Designing a minibinder for a BFN domain-containing protein

The target is a BFN domain-containing protein from Katanobacteria.

Target sequence: MINHVIGLFRCTAHPNYRQIFLKNINETATPHGIDYTLYFQVLGENVYIPIDIPRESGQRLMLMREKAHYPRPHVYDTMKRVILCLGGAPKAVLLAMYSGGIYYTFMQVERGNKSFEIDTKFVDAISMAIVCKLPIFVEQNLCKILGVNIDQELEGFMFSSLDS

Starting binder: HSKEEEIEELEEIIRFLKKSLKIYQKELMRLAKEREEFKKDPNADPEEREEVEVEIAIVFHIIANLKKAIAELEEKKKKLEQ

Here is the predicted structure of the unmutated complex.
């Protein structure tokens, strides 16, 4: 409860995690086609985490974020309904690790007094976060590795431009 | 295709990527100036200010990817020329 009252405090339920927010899904035209990138902002910081994703996943996430009308439930709507029907509640998405080109992600689900961390593909976990309006967290060391500090990067760019 | 045809194809792609890089570097300079204008304006819309920061993050990532792609293609070309 307290974790979400003010946008500047850390999540006490996940002490080694930083909360992040999906701010943008960007399409970029390249010679090889259209690339999709998710941009997350770290809570309370001018730090962004860009994560490149496959084209199909990017197209799907853009439609889901815009709340596009679907005549039939999407698989993530069905997953949400199954969890709820069995007495569970999805609670969070945890981006835990990056290794070998893979983002290892867990969906946290609670049922009664039990808590489960379900191994979930990154794009599916983000899809569930959109459908279920879940908070997203990144492990603190991974956050440091992936994060791009805008102030620091602009300073570096300005010095490089003067040397060109 | 011949070795020389491969080199020519790489050179054309590299030229295209370098042209794109310069365009995005100019866009980053424009965004940096816009960001400074928002800092000076006490009446600036907080949502517009945040949007500029997101746009800067996007352009930085595109520039980083272009630089990486150029470096990889130049290395590939250098190996073919040996």
């Amino acid at each position: 409860m307290i974790n979400h009252v003010i946008g500047l405090f850390r999540c006490t339920a996940h002490p080694n995690y930083r909360q992040i927010f999906l701010k943008n899904i960007n399409e970029t035209a390249t010679p090889h086609g259209i690339d999709y990138t998710l941009y997350f902002q770290v809570l309370g910081e001018n730090v962004y985490i860009p994560i490149d994703i496959p084209r199909e996943s990017g197209q799907r996430l853009m439609l889901m974020r815009e709340k596009a009308h679907y005549p039939r439930p999407h698989v993530y709507d069905t997953m949400k309904r199954v969890i709820l029907c069995l007495g569970g509640a999805p609670k969070a998405v945890l981006l835990a690790m990056y290794s070998g080109g893979i983002y290892y992600t867990f969906m946290q689900v609670e049922r009664g007094n039990k808590s489960f961390e379900i191994d979930t593909k990154f794009v599916d976990a983000i899809s569930m976060a959109i459908v279920c309006k879940l908070p997203i967290f990144v492990e603190q060391n991974l956050c440091k590795i992936l994060g791009v500090n805008i102030d620091q990067e602009l300073e570096g760019f300005m010095f490089s431009s003067l040397d060109s | 295709h011949s070795k020389e045809e491969e080199i020519e194809e790489l050179e054309e792609i590299i030229r295209f990527l370098k042209k794109s890089l310069k365009i995005y570097q100019k866009e980053l300079m424009r965004l940096a100036k816009e960001r400074e204008e928002f800092k000076k304006d006490p009446n600036a819309d907080p949502e517009e200010r945040e949007e500029v920061e997101v746009e800067i993050a996007i352009v930085f990532h595109i520039i980083a990817n272009l630089k990486k792609a150029i470096a990889e293609l130049e290395e590939k070309k250098k190996k073919l020329e040996q």

All structures and outcomes here are computed rather than measured, and real binding may differ.

1. Glu50, on the binder's second helix, forms a salt bridge with target Lys23. Is E50K worth making? Prediction: Probably not; binding is expected to fall. Lys50 only grazes target Tyr48, and the bridge is gone. A positive side chain likely sits poorly beside the target's lysine. The starting design remains the current lead.

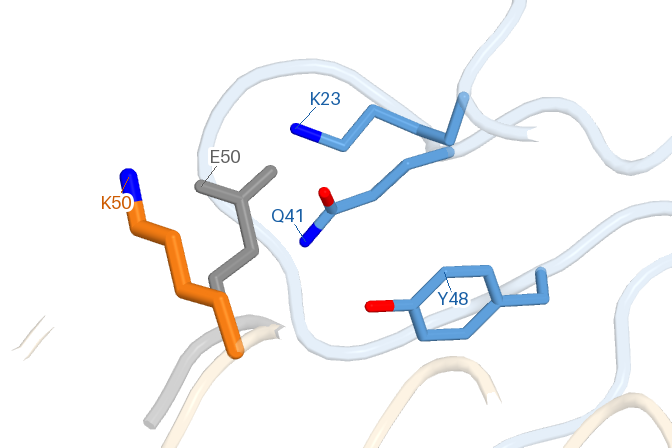
E50K, with the old side chain in gray, the new in orange, and target Lys23, Gln41 and Tyr48 in blue. Dashes in these pictures mark polar contacts in a single prediction; the description keeps to bonds found in a majority of the models.

2. Binder Phe60, on helix 2, rests against target Glu153, Leu154 and Phe157. Before F60L goes on the order sheet, does it hurt binding? Prediction: No, modelled binding improves. Leu60 retains only the contact with Glu153, so added packing does not explain the gain; perhaps a smaller side chain fits more easily against this target helix. This candidate becomes the current lead.

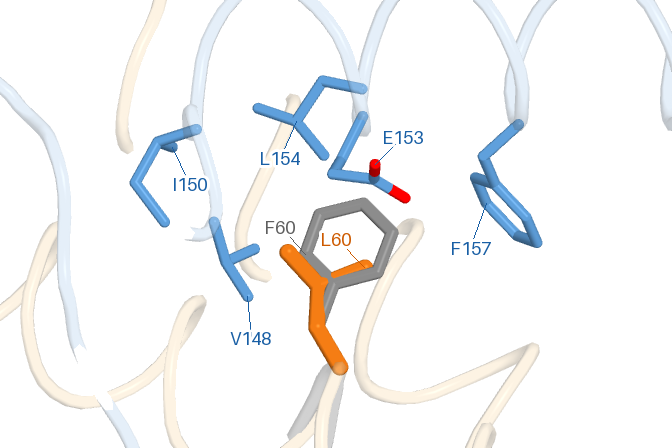
F60L beside target Glu153, Leu154 and Phe157.

3. Binder Leu28, on helix 1, touches target Leu154 and Phe157. On helix 2, Glu53 meets target Asn46 and Tyr48, Val54 meets Asn24 and Tyr48, and Leu60 meets Glu153. True or false: L28N+E53H+V54I+L60H would boost affinity? Prediction: False; computed affinity drops sharply. The binder can no longer be placed reliably on the target. Making both leucines polar may spoil hydrophobic packing, but no substitution can be blamed individually.

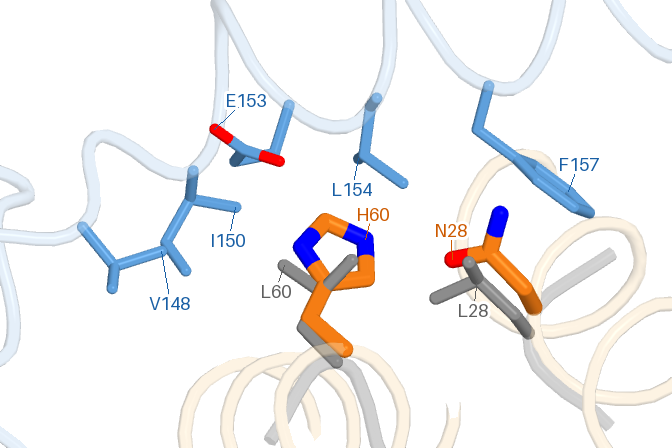
L60H and L28N overlaid on the current lead's pose, near target Glu153, Leu154 and Phe157.

4. Binder Leu17, on helix 1, has no stable target contact, while Glu53 hydrogen-bonds to target Asn46 and leans on Tyr48. Is L17W+E53Q worth trying? Prediction: Probably, yes; a gain in binding is expected. Trp17 reaches target Ala29, Thr30 and Pro31, and Gln53 keeps the old contacts while adding target Ile150. The broad indole ring plausibly covers a loop that leucine could not reliably reach, though either substitution may be responsible. Both carry forward.

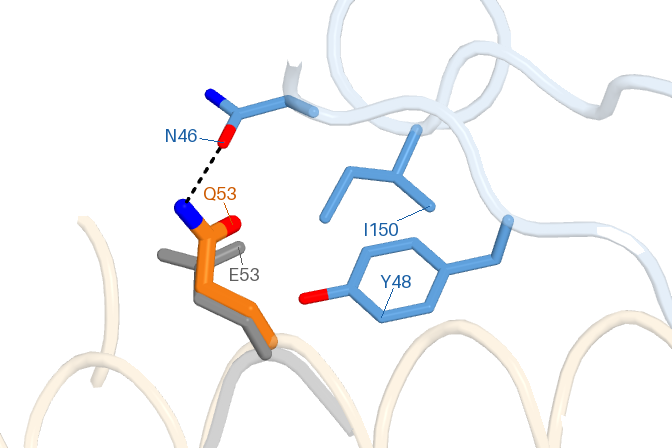
E53Q beside target Asn46, Tyr48 and Ile150.

5. Binder Phe38, on helix 1, has no lasting target contact. On helix 2, Glu50 pairs with target Lys23, Ala69 touches Pro31 and His32, and His61 lies on target Thr37, Tyr39 and Pro50 while hydrogen-bonding to Asp52. Does F38Q+E50D+H61Y+A69Y hurt binding? Prediction: No, it is expected to help. Gln38 stays uninvolved, Asp50 keeps the salt bridge, and Tyr61 preserves histidine's contacts while also packing against Asp52. Tyr69 adds target Thr30 and a hydrogen bond to Asp35. The tyrosines, each offering a ring and a hydroxyl, are plausible contributors, but neither is tested alone. All four substitutions join the current lead.

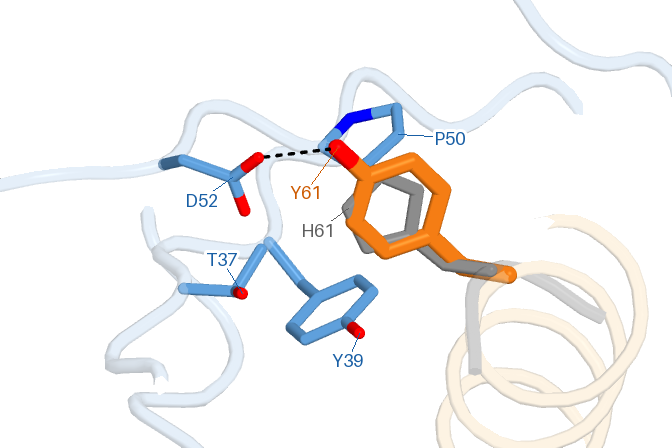
H61Y among target Thr37, Tyr39, Pro50 and Asp52.

6. Binder Ile58, midway along helix 2, sits on the target's strands at Asn24, Asn26 and Tyr39. True or false: I58D would raise affinity? Prediction: False; a large loss is computed. Asp58 hydrogen-bonds to Asn26 and Tyr39, but loses Asn24, and binder Trp17 and Ile62 also lose packing. The new bonds probably cannot repay the cost of stripping water from a charged group.

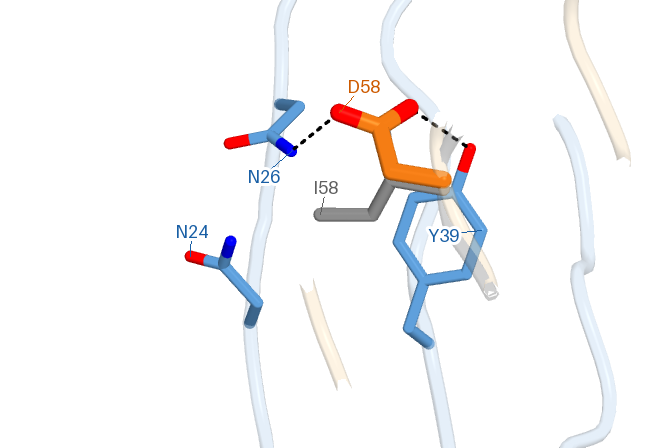
I58D beside target Asn24, Asn26 and Tyr39.

7. Binder Ile56, on helix 2, contacts target Ile150 and Leu154, and Tyr61 covers target Thr37, Tyr39, Pro50 and Asp52. Is I56L+Y61R worth it? Prediction: Probably not; modelled binding falls steeply. Leu56 keeps the same partners, while Arg61 forms a salt bridge with Asp52 but leaves Thr37. Charge pairing may be a poor replacement for the ring, although leucine's different shape could also matter.

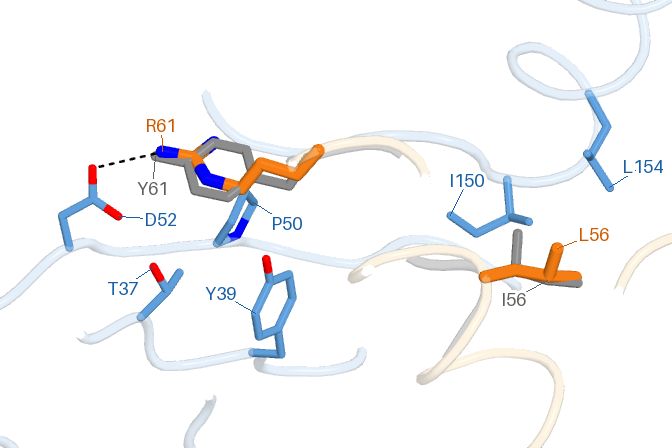
Y61R and I56L with target Thr37, Tyr39, Asp52, Ile150 and Leu154.

8. Binder Ile62, on helix 2, rests on target Thr28. Would ordering I62V mean giving up some binding? Prediction: No, it is computed to be essentially neutral. Val62 still reaches Thr28, suggesting that isoleucine's extra carbon adds little. The current lead keeps Ile62.

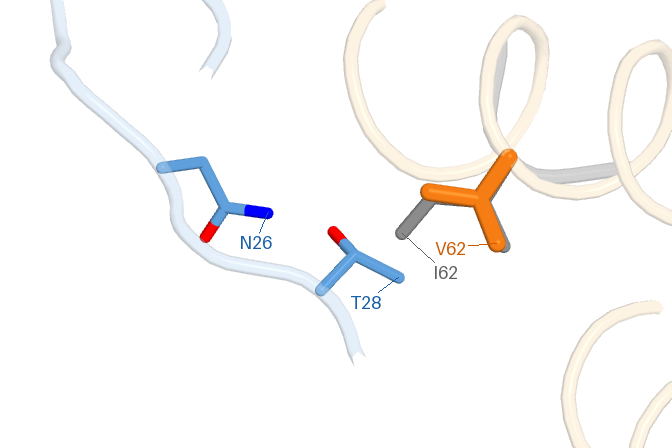
I62V beside target Asn26 and Thr28.

9. On binder helix 2, Ala57 sits against target Tyr48, and Leu73 against target Pro31. True or false: A57K+L73R would strengthen binding? Prediction: False; expected binding is far weaker. No dependable bound arrangement emerges, so the new contacts are unknown. Lysine may be too long for alanine's space, and arginine may suit the proline less well than leucine does.

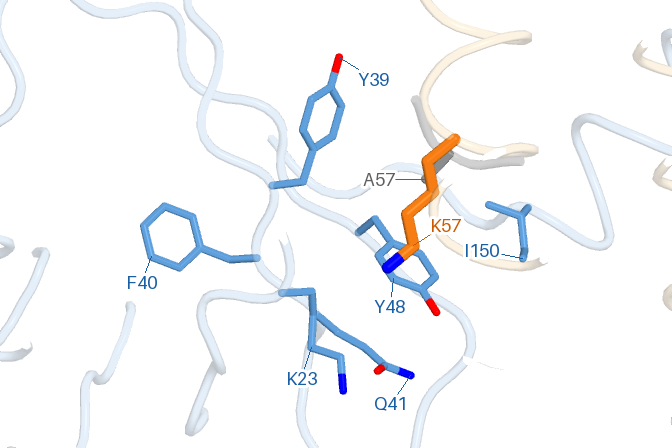
A57K overlaid on the current lead's pose, near target Tyr39, Tyr48 and Ile150.

10. Binder Tyr24, on helix 1, brushes target Thr28, and Gln53 hydrogen-bonds to target Asn46 and touches Ile150. Binder Ile56 meets target Ile150 and Leu154, and Leu73 meets Pro31. Is Y24H+Q53E+I56Q+L73N worthwhile? Prediction: Probably not; a large fall in binding is expected. His24 and Asn73 hold no steady contacts, Glu53 and Gln56 only skim the target, and binder Arg35 and Asp50 lose their salt bridges. Replacing hydrophobic side chains with amides likely loosens the interface, though the effects cannot be separated.

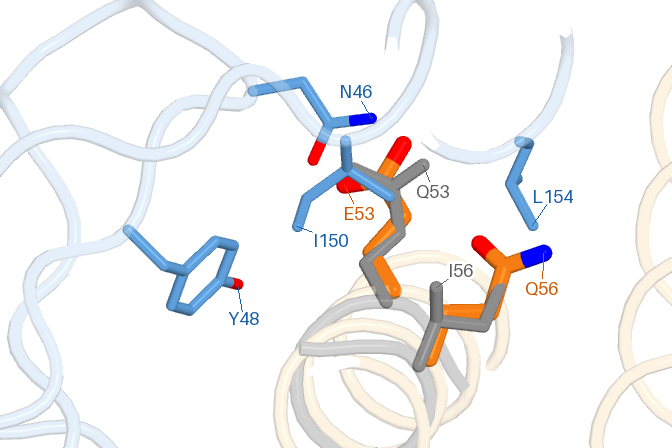
Q53E and I56Q with target Asn46, Tyr48, Ile150 and Leu154.

11. Binder Leu60 now touches target Ile150 and Glu153. Does L60V harm binding? Prediction: No, modelled binding is about the same. Val60 keeps only Glu153, while binder Ala32 gains packing against target Leu154. Position 60 seems to need little bulk. The current lead keeps Leu60.

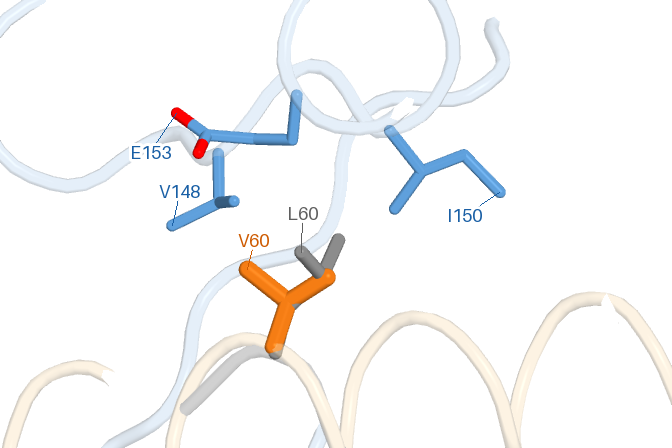
L60V beside target Val148, Ile150 and Glu153.

12. Binder Trp17 covers target Ala29 through Pro31, and Val54 touches target Lys23 and Tyr48. Binder Ile58 and Tyr61 both lie against target Tyr39 and its neighbours. True or false: W17Q+V54T+I58K+Y61L would boost affinity? Prediction: False; computed affinity goes far down. Gln17 lets go of the loop, Thr54 shifts to target Asn24, Lys58 hydrogen-bonds to target Asn26, and Leu61 loses target Thr37 and Asp52. Removing both rings and adding a charge at 58 could each contribute.

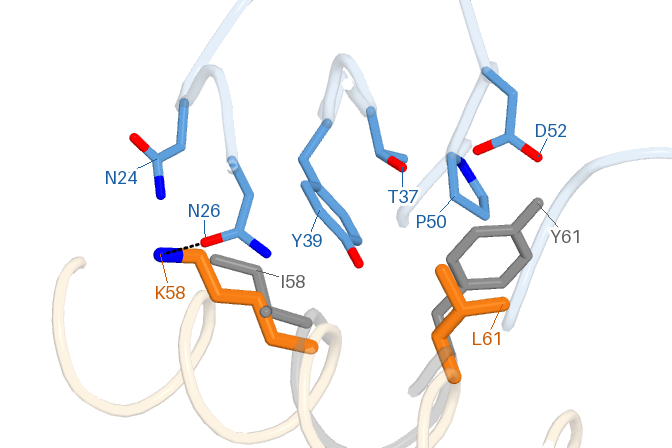
Y61L and I58K with target Asn26, Thr37, Tyr39 and Asp52.

13. Binder Ile58 spans target Asn24, Asn26 and Tyr39. Is I58V worth making? Prediction: Not for binding; little change is expected. Val58 gives up Asn24 but holds the others. Unlike aspartate, valine is nonpolar and branches close to the backbone as isoleucine does, which probably preserves the important packing. Ile58 stays.

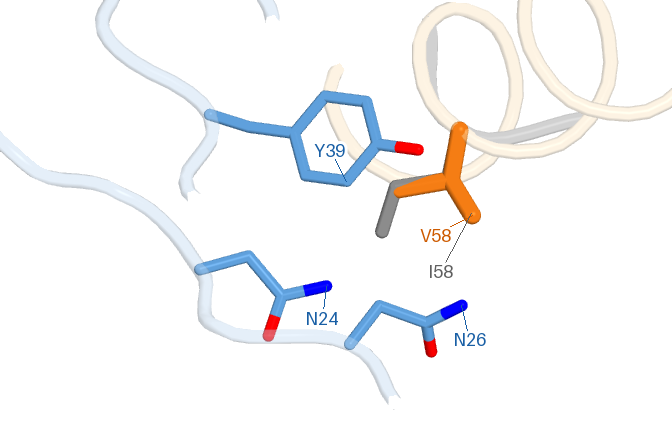
I58V beside target Asn24, Asn26 and Tyr39.

14. Binder Ile58 and Tyr61 share target Tyr39, and Tyr61 also hydrogen-bonds to target Asp52. Before I58L+Y61S is ordered, does it hurt binding? Prediction: Yes, modelled binding suffers badly. The binder's placement is too uncertain to read contacts from. Serine probably leaves a gap where the ring lay, and leucine's branching may also fit poorly.

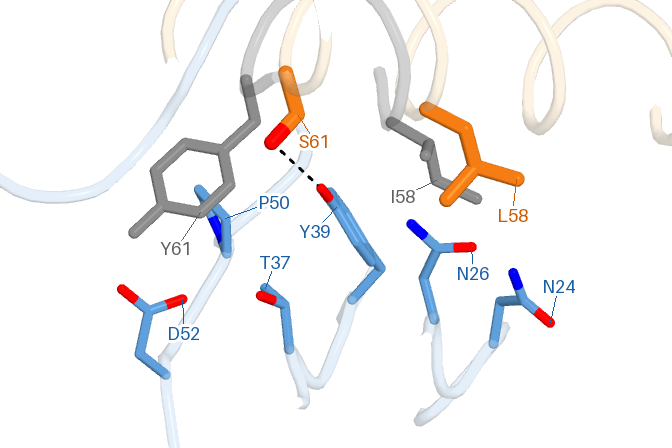
Y61S and I58L overlaid on the current lead's pose, near target Asn26, Tyr39, Pro50 and Asp52.

15. On binder helix 1, Gln25 rests on target Phe157, and Ala32 grazes target Leu154. Binder Gln53 hydrogen-bonds to target Asn46, and Ile62 touches target Thr28. True or false: Q25D+A32L+Q53N+I62L would improve affinity? Prediction: False; expected affinity falls greatly. Leu32 and Leu62 pack against Leu154 and Thr28 respectively, but Asp25 hardly reaches Phe157. Asn53 touches target Tyr48 and Ile150 without the hydrogen bond, and binder Asp50 loses its salt bridge. Shorter reach at 25 and 53 is one possible cause.

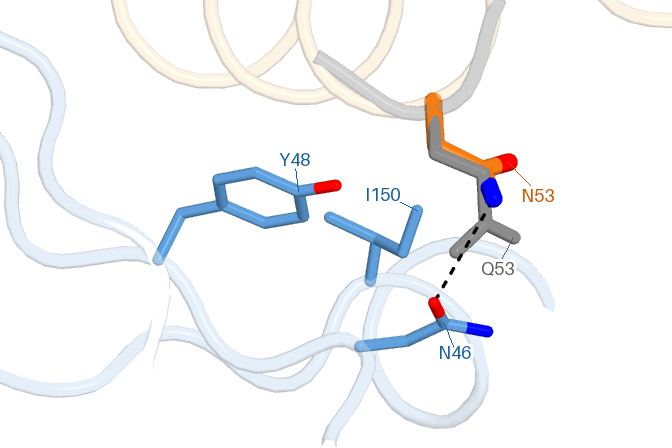
Q53N beside target Asn46, Tyr48 and Ile150.

16. Binder Ala32 and Leu66 lightly touch target Leu154 and Pro31 respectively. Binder Ile58 sits on target Asn24, Asn26 and Tyr39, and Ile62 on Thr28. Is A32T+I58F+I62K+L66M worth trying? Prediction: Probably not; computed binding is much weaker. Thr32 remains marginal, Met66 has no stable contact, Phe58 loses Asn24, and Lys62 still meets Thr28. Bulk at 58 or charge at 62 may disturb the fit, but these modest contact changes do not fully explain the loss.

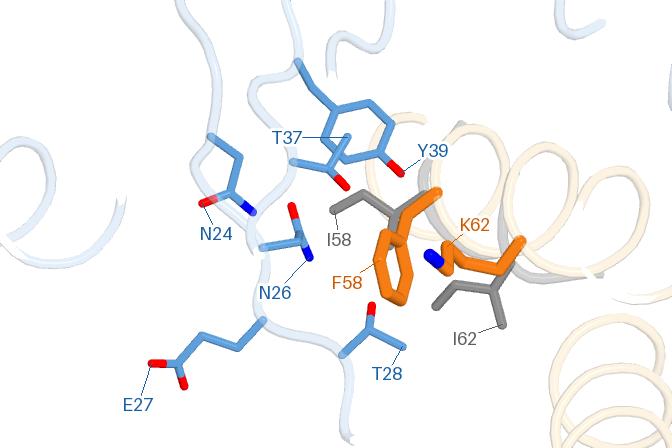
I58F and I62K with target Asn24, Asn26, Thr28 and Tyr39.

The best design is candidate 5, which carries L17W+F38Q+E50D+E53Q+F60L+H61Y+A69Y and is predicted to bind far better than the starting binder.

Final sequence: HSKEEEIEELEEIIRFWKKSLKIYQKELMRLAKEREEQKKDPNADPEERDEVQVEIAIVLYIIANLKKYIAELEEKKKKLEQ

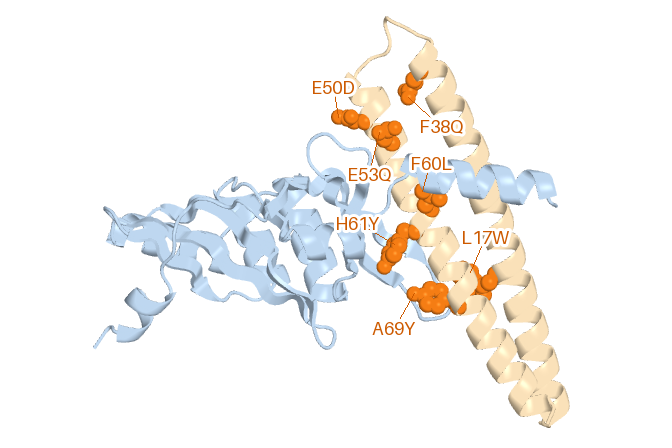
The final complex, with the target in pale blue, the binder in pale orange, and side chains that differ from the start as orange spheres.

The predictions favor a binder whose second helix lays compact nonpolar side chains on the target's strands: Val54, Ala57, and isoleucine or valine at 58 and 62. Binder Leu28, Met29 and Ile56 cover the target helix bearing Ile150, Leu154 and Phe157, beside which leucine or valine at binder position 60 fares better than phenylalanine.

They also favor binder Tyr61 against target Tyr39 and Asp52, and binder Trp17 and Tyr69 around the target's Pro31 loop, although support for these rings comes only from combined substitutions. Binder Leu73 touches the same loop. The polar links to keep run from an acidic residue at binder position 50 to target Lys23, from binder Arg35 to target Asp151, and from binder Gln53 to target Asn46.

The clearest things to avoid in the binder are lysine at 50 and aspartate at 58. With less certainty, the predictions also discourage a long side chain at 57, removal of the ring at 61, and polar replacements at 28, 56 and 73. Against this target, a new hydrogen bond or salt bridge does not appear to make up for lost packing.